The starting design is an antibody Fv that sits against a helical face and neighbouring loops of a CRM domain-containing protein. All structures and outcomes here are model predictions, not experimental results.

Target: MLSREKKSLRQIAHHLDSVILVGDQGVTSGVELETERALKDHELIKVKISISDREARDLAAHALAATCHAEIVQRIGRVFVFYRENPKANPKLSNVKRFA

Starting design: VH: DVQLQESGPSLVKPSQTLSLTCSVTGDSISNNYWSWIRKFPGNRLEYMGYVRSSGYTYYNPSLKSRISITRDTSKNQYYLDLNSVTTEDTATYYCANGIGEYWGQGTLVTVSA VL: DIVLTQSPATLSVTPGNSVSLSCRASQSVGFNLHWYQQKSHESPRLLIKAMILRVSGIPSRFSGSGSGTDFTLSINSVETEDFGMYFCQQDTPKSNTFGGGTKLEIK

A model of the two together, with the target as the first chain:
Amino acid sequence: MLSREKKSLRQIAHHLDSVILVGDQGVTSGVELETERALKDHELIKVKISISDREARDLAAHALAATCHAEIVQRIGRVFVFYRENPKANPKLSNVKRFA
Amino acid sequence: DVQLQESGPSLVKPSQTLSLTCSVTGDSISNNYWSWIRKFPGNRLEYMGYVRSSGYTYYNPSLKSRISITRDTSKNQYYLDLNSVTTEDTATYYCANGIGEYWGQGTLVTVSA
Amino acid sequence: DIVLTQSPATLSVTPGNSVSLSCRASQSVGFNLHWYQQKSHESPRLLIKAMILRVSGIPSRFSGSGSGTDFTLSINSVETEDFGMYFCQQDTPKSNTFGGGTKLEIK
Repeated sequence: MLSREKKSLRQIAHHLDSVILVGDQGVTSGVELETERALKDHELIKVKISISDREARDLAAHALAATCHAEIVQRIGRVFVFYRENPKANPKLSNVKRFA
Repeated sequence: DVQLQESGPSLVKPSQTLSLTCSVTGDSISNNYWSWIRKFPGNRLEYMGYVRSSGYTYYNPSLKSRISITRDTSKNQYYLDLNSVTTEDTATYYCANGIGEYWGQGTLVTVSA
Repeated sequence: DIVLTQSPATLSVTPGNSVSLSCRASQSVGFNLHWYQQKSHESPRLLIKAMILRVSGIPSRFSGSGSGTDFTLSINSVETEDFGMYFCQQDTPKSNTFGGGTKLEIK
């Protein structure tokens, strides 16, 4: 992804609330399913990872993104911004389309 | 429990279209994405492509002119069409969900005159 | 395209010993590296996804690690049911390829 495209996505993400929470149990199948659904609907989402260890938190974020074929476009503390394009996303649900 | 089952012909003639069906039970194909993979004689695996719940498809570039992966959500099935087959397409064909947490049992397709 | 090179091609081991299987990517695949086992006459079985995530039901003696181009599947204290073929696979956005496999056999 180009740096210019990431900057546009980060500007949109600033206005978003976290919709996925990853707790101390890490990347569970439930978290994966919720993340997949959120990406399908919204394309751009915030994922909050409450794992206390920083290295473990980064590993969980990257592993979750890989399983969902998403890109991490920003990290702010414990919050990670995931992006996956869905050309057929509902414009009323897509954070990219409704805030563009 | 999620189960996948391949069905279709075991023998296809060169230049014809290979058409396979994957029937899925225990999960909806409207969730996740659904893959076709094949295993050649000699234990070489090739990823053929997938279809996402959105309808988006990925195809292996080496197959892109010949492959189509489609789905029918009302039947909970997805399909492989591979056009213009040759003997080099002889393989065991598998359907699988997502990264491959569940696989079908595989179906051997032989391409022979 | 992205080539995955698995080594060794064959690994002979006495049950109870530990082993490491290598997968090297021709360019970085990040965390998009997965490990499968395939026994004779069976379908592939996913062991590790996203480099480090052990799939539900997979014994804890299996673990994955790596660095974007160099990946390892470790099997601590190999058991007799572990013999078979092992494959790595990568699924970056524009590429999806398998390695050539490592055969794990009884010594």

Binder residues are marked HC (heavy chain) or LC (light chain) and numbered sequentially along each chain; unmarked residues are the target's. HC Y33, HC Y50, HC R52 and LC D91 surround the loop residue H69. HC R52 also forms a salt bridge with E36, as LC K49 does with E32. The first and second LC binding loops cover a largely nonpolar patch around V27, L59, A63 and A66.

## Candidate 1: an edit in CDR-H1

HC N32T replaces an asparagine that makes no consistent target contact. With it applied, binding is predicted to be enhanced. The threonine rests against E36, so its branched side chain may fit this edge better. This becomes the current lead.

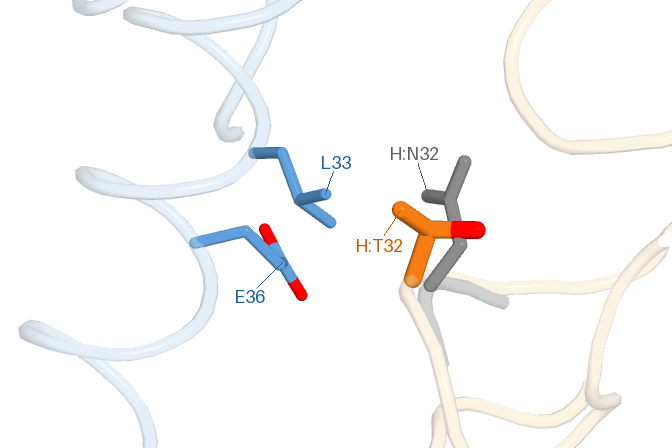
HC N32T, with the old side chain in gray, the new one in orange, and target residues L33 and E36 in blue. The close-ups each come from a single predicted structure, whose polar contacts are dashed; some don't hold up in repeat predictions, and the text doesn't count them.

## Candidate 2: both chains together

The edits are HC R52N + HC S54Y + LC N32L + LC I52Y. HC R52 bonds to E36 and H69 and lies against R84, while HC S54 grazes N86 and K88. LC N32 hydrogen-bonds to the A66 backbone, and LC I52 covers L59 and A63.

The binder bearing these edits is predicted to fall far short of the current lead. It cannot be placed reliably; losing the arginine's polar contacts is one possible cause.

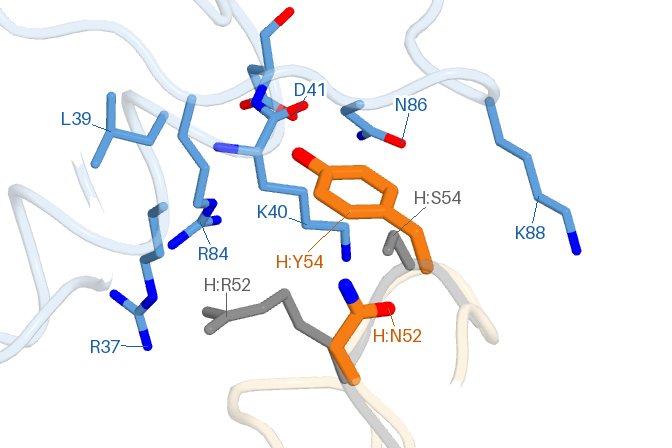
HC S54Y + HC R52N overlaid on the lead's pose, near K40, R84, N86 and K88.

## Candidate 3: around H69 and L59

Next comes HC Y33R + LC I52Y + LC T92L + LC N96S. HC Y33 hydrogen-bonds to H69, LC I52 lies on L59 and A63, and the others have no regular partner. My read of the prediction: probably a gain in affinity.

HC R33 preserves the H69 bond. LC Y52 keeps the nonpolar packing and adds hydrogen bonds to the L59 and A60 backbone, which isoleucine's side chain cannot make. LC L92 brushes H69, and LC S96 stays clear. LC D91 gains a backbone hydrogen bond to H69 and LC P93 settles against it, while LC F31 leaves A63 and LC K49 leaves T67. The tyrosine is an attractive explanation, but no edit is isolated. All four carry forward.

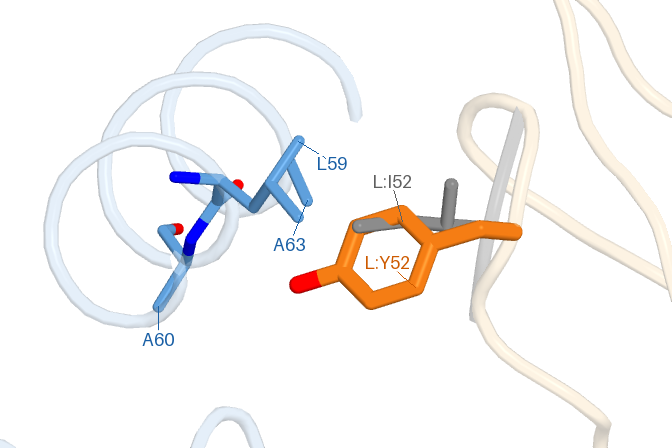
LC I52Y beside L59, A60 and A63.

## Candidate 4: conservative exchanges

This candidate carries HC Y50F + HC I99V + LC F31L + LC D91E. HC Y50 and LC D91 engage H69, HC I99 now only grazes T67, and LC F31 covers L59 and H62. For this variant, computed affinity declines sharply.

No dependable pose emerges. A longer acid might disturb the H69 bonds, or leucine might cover less of the helix than phenylalanine, but the effects cannot be separated.

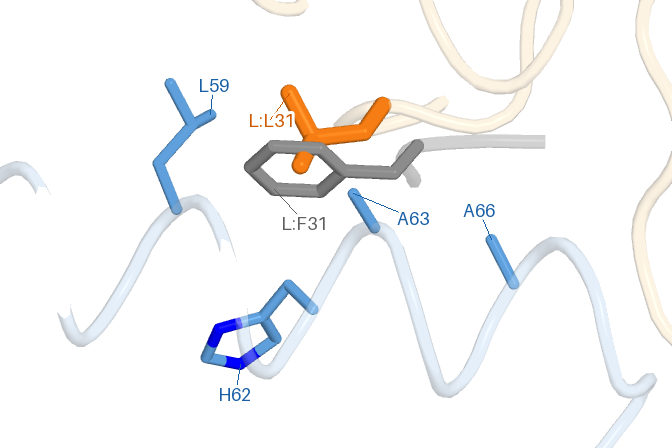
LC F31L with L59, H62, A63 and A66.

## Candidate 5: moving the tyrosines

HC R33Y + LC F31Y + LC Y52L alters the arginine bonded to H69, the phenylalanine on L59 and H62, and the tyrosine bonded to the helix backbone. Predicted affinity after these edits is greatly reduced.

HC Y33 still bonds to H69, but LC Y31 retains only H62 and LC L52 only L59. HC R52 gains packing on H69, while LC N32 loses its A66 bond and LC L53 leaves V27. Thinner LC coverage is a plausible cause.

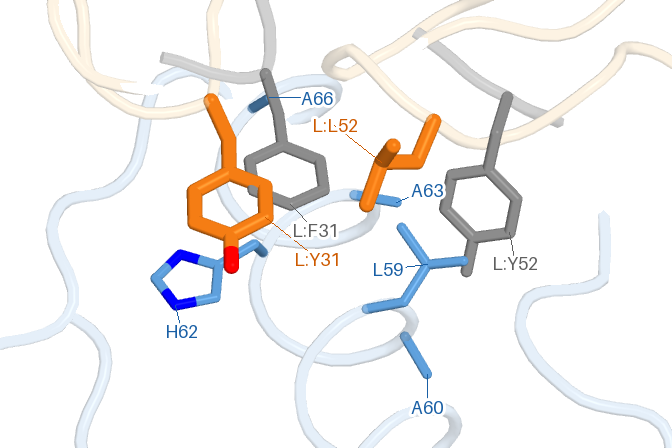
LC F31Y + LC Y52L with L59, A60, H62, A63 and A66.

## Candidate 6: an amide in CDR-L2

LC L53N changes the leucine lying against V27 and A63. With it applied, binding is expected to be much reduced. The pose is uncertain, but this lone edit suggests that the nonpolar patch cannot repay the cost of stripping water from an amide.

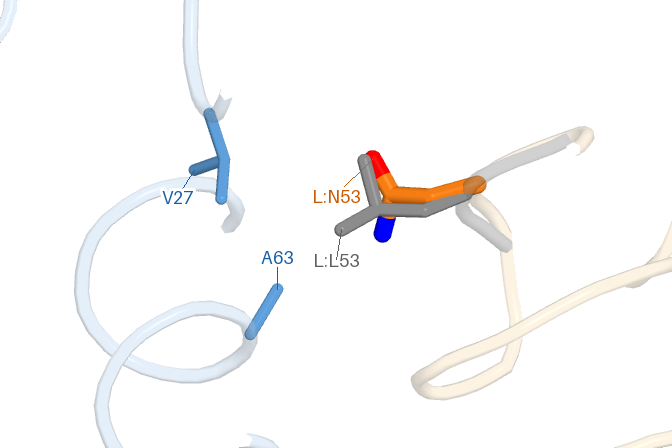
LC L53N overlaid on the lead's pose, beside V27 and A63.

## Candidate 7: across the HC loops

In HC T32A + HC R52K + HC S54R + HC I99V, the main contacts at stake are those of HC R52 with E36, H69 and R84. HC T32 now skims L33 and E36, HC S54 skims K40, N86 and K88, and HC I99 skims T67.

This binder underperforms the current lead by a wide predicted margin, with no trustworthy placement. Lysine may not reproduce arginine's bonding geometry, and HC R54 would bring positive charge near target lysines.

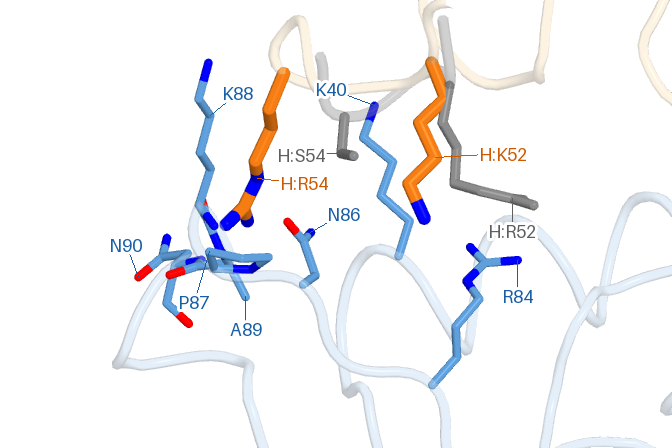
HC R52K + HC S54R superposed on the lead's pose, near K40, R84, N86 and K88.

## Candidate 8: two basic residues

HC R33L + LC K49N + LC L92Y replaces an arginine bonded to H69, the lysine paired with E32 and a leucine brushing H69. I read the prediction as a probable large loss in affinity.

The new contacts are unresolved. Leucine's side chain cannot hydrogen-bond and asparagine cannot form a salt bridge, so either could contribute.

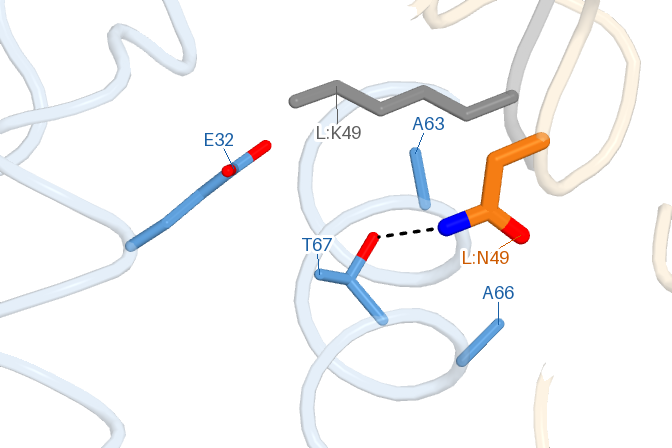
LC K49N with E32, A63, A66 and T67.

## Candidate 9: an added methyl

HC S30T enlarges a serine that only just reaches K40. For this variant, modelled affinity holds about steady. Threonine is equally peripheral, which may explain the tolerance. HC R52 gains packing on H69 and HC S53 a hydrogen bond to E36, without evident benefit. The current lead keeps its serine.

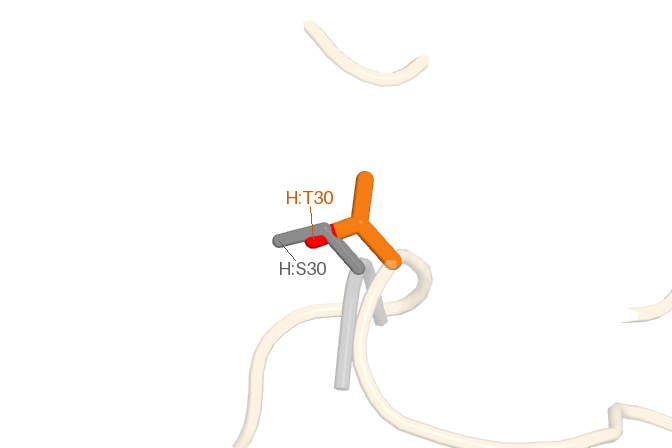
HC S30T, with no target residue near enough to draw.

## Candidate 10: relocating an aspartate

The edits are HC S53T + LC Y52D + LC D91L + LC L92F. HC S53 lightly touches E36 and K40, LC Y52 engages L59, A60 and A63, and LC D91 bonds to H69, which LC L92 brushes. Computed affinity afterwards is far lower.

Without a reliable structure I can only infer why: aspartate puts charge on a nonpolar patch, and LC L91 has no side-chain partner to offer the histidine's nitrogens.

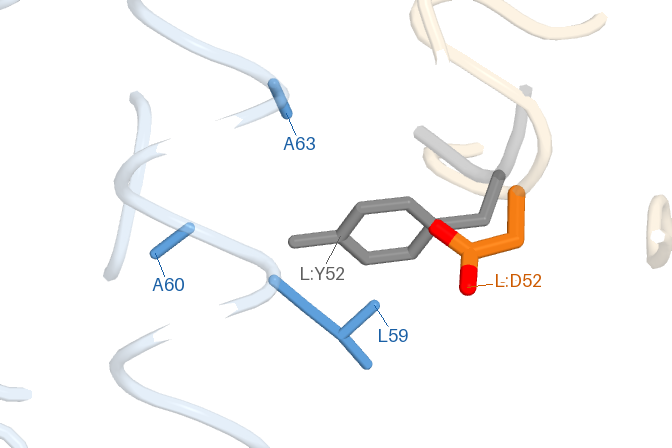
LC Y52D overlaid on the lead's pose, with L59, A60 and A63.

## Candidate 11: a framework position

LC K49H exchanges the lysine that forms the salt bridge with E32. With this edit applied, predicted binding is strongly reduced.

Histidine hydrogen-bonds to E32 and rests on T67, and HC E101 no longer sits close to the like-charged E32. Apparently none of that compensates: a shorter, mostly neutral side chain seems a poor substitute for a full positive charge.

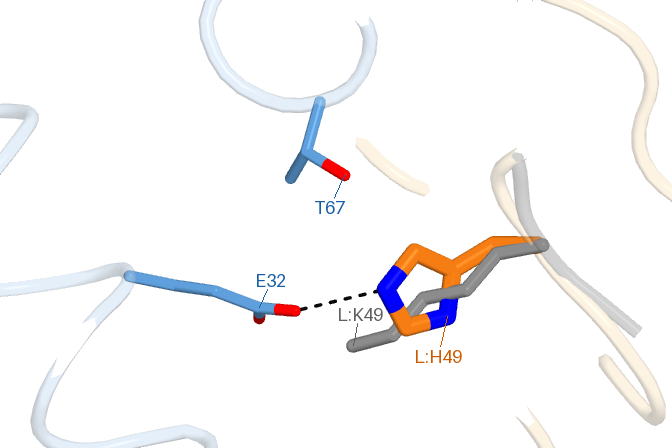
LC K49H beside E32 and T67.

## Candidate 12: the residues facing E36

HC N31R + HC T32Y + HC R52S + HC S53P changes three residues that graze E36, along with the arginine bonded to E36 and H69. The resulting binder is predicted to trail the current lead badly.

HC S52 has no lasting contact, HC R31 approaches the like-charged R37, and HC Y32 and HC P53 merely skim L33 and E36, respectively. HC Y56 picks up P87, but HC Y50 leaves H69. Repulsion and a less enclosed H69 could both matter.

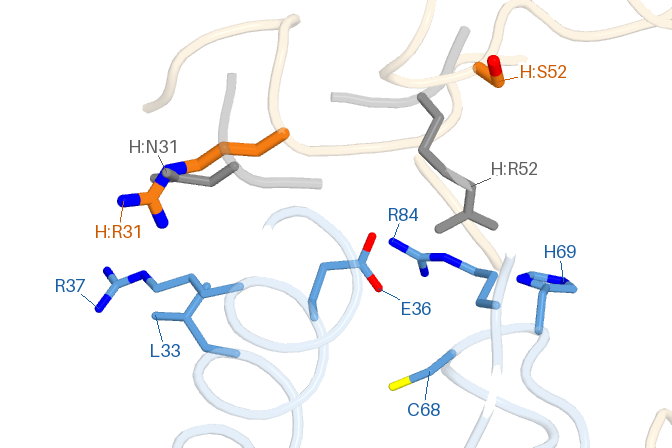
HC R52S + HC N31R with L33, E36, R37, H69 and R84.

## Candidate 13: polar substitutions

HC S30Q + HC S53E + LC F31N replaces two serines at the margin near K40 and the ring covering L59 and H62. My read of the modelling: probably a steep loss in affinity.

The placement is unclear. Removing the ring may cost packing, and HC E53 could repel E36, which the serine grazed.

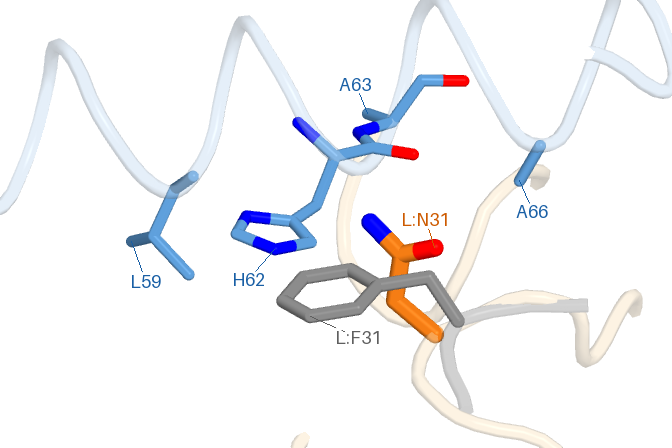
LC F31N superposed on the lead's pose, near L59, H62, A63 and A66.

## Candidate 14: a ring in CDR-H3

HC I99Y replaces the isoleucine in light contact with T67. For this variant, predicted affinity declines steeply.

Tyrosine lies against T67 and hydrogen-bonds to E36, while LC N32 loses its A66 bond. These contacts do not readily explain so large a drop; perhaps the bulkier ring disturbs how the Fv seats.

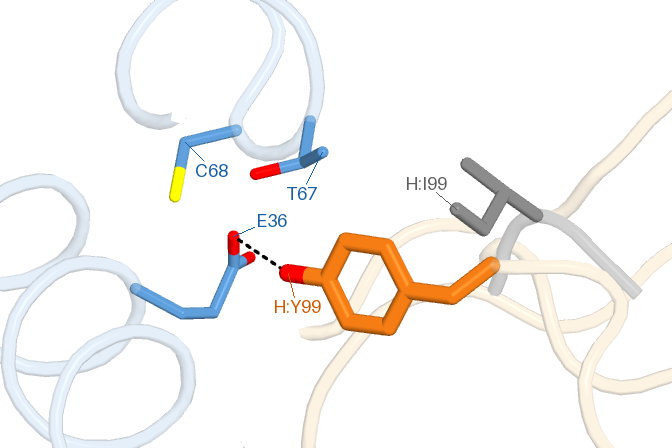
HC I99Y with E36, T67 and C68.

## Candidate 15: smaller side chains

In HC W34Y + HC I99V + LC N32A, the tryptophan has no stable target contact, the isoleucine grazes T67, and the asparagine bonds to the A66 backbone. Predicted affinity after these edits is improved.

HC V99 nestles against T67, HC Y34 stays off the target, and LC A32 only skims A66. HC S53 now bonds to and lies against E36, while HC R52 gives up its E36 salt bridge and gains packing on H69. Smaller residues may let the loops seat better, though none can take individual credit. All three enter the current lead.

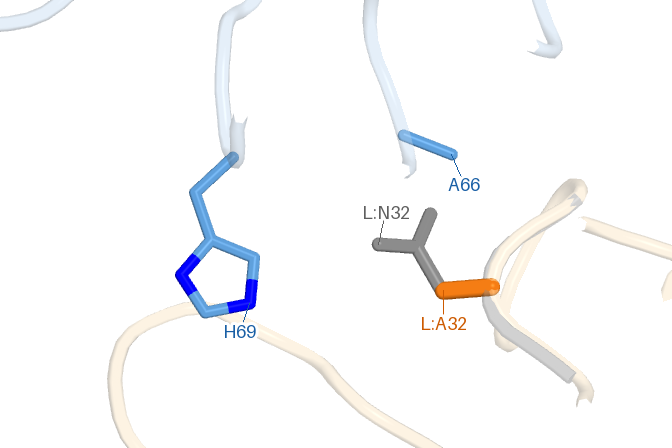
LC N32A beside A66 and H69.

## Candidate 16: CDR-H2 and a proline

The edits are HC R52K + HC S53R + HC S54H + LC P93L. HC R52 and LC P93 contact H69, HC S53 bonds to E36, and HC S54 grazes K40, N86 and K88. With these applied, binding is expected to be far weaker.

No convincing pose is found. Extra bulk and positive charge near K40 and R84, or disrupted packing around H69, could be responsible.

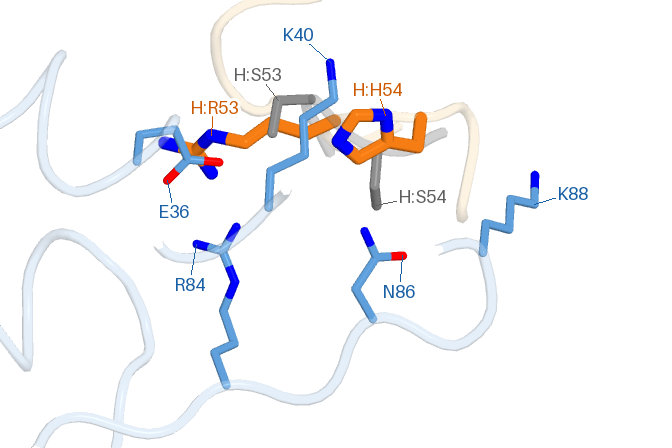
HC S53R + HC S54H overlaid on the lead's pose, near E36, K40, R84, N86 and K88.

## What the target asks of a binder

The best design is candidate 15, predicted to bind far better than the start. It carries HC N32T + HC Y33R + HC W34Y + HC I99V + LC N32A + LC I52Y + LC T92L + LC N96S.

Final design: VH: DVQLQESGPSLVKPSQTLSLTCSVTGDSISNTRYSWIRKFPGNRLEYMGYVRSSGYTYYNPSLKSRISITRDTSKNQYYLDLNSVTTEDTATYYCANGVGEYWGQGTLVTVSA VL: DIVLTQSPATLSVTPGNSVSLSCRASQSVGFALHWYQQKSHESPRLLIKAMYLRVSGIPSRFSGSGSGTDFTLSINSVETEDFGMYFCQQDLPKSSTFGGGTKLEIK

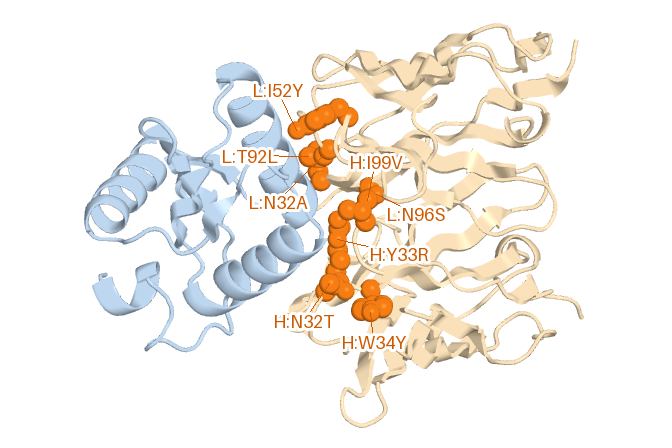
The final complex, with the target pale blue, the binder pale orange and side chains that differ from the start as orange spheres.

The predictions favor enclosing H69 with hydrogen-bonding partners (HC R33, HC R52 and LC D91) and packing residues (HC Y50 and LC P93). Along the helix from L59 to A63 they favor the aromatics LC F31 and LC Y52, the latter also bonding to the backbone. Small, polar HC S53 appears to suit E36. These preferences rest on contacts and grouped edits.

Single edits give firmer guidance: keep positive LC K49 opposite E32, nonpolar LC L53 over V27 and A63, and a compact aliphatic residue rather than tyrosine at HC position 99, beside T67.

The predictions also argue, less directly, against replacing HC R52, putting small polar or acidic residues on the nonpolar patch, or adding positive charge near R37, K40 and K88. They appear to reward overall fit above any tally of bonds, since the best design does without both the original A66 hydrogen bond and the E36 salt bridge.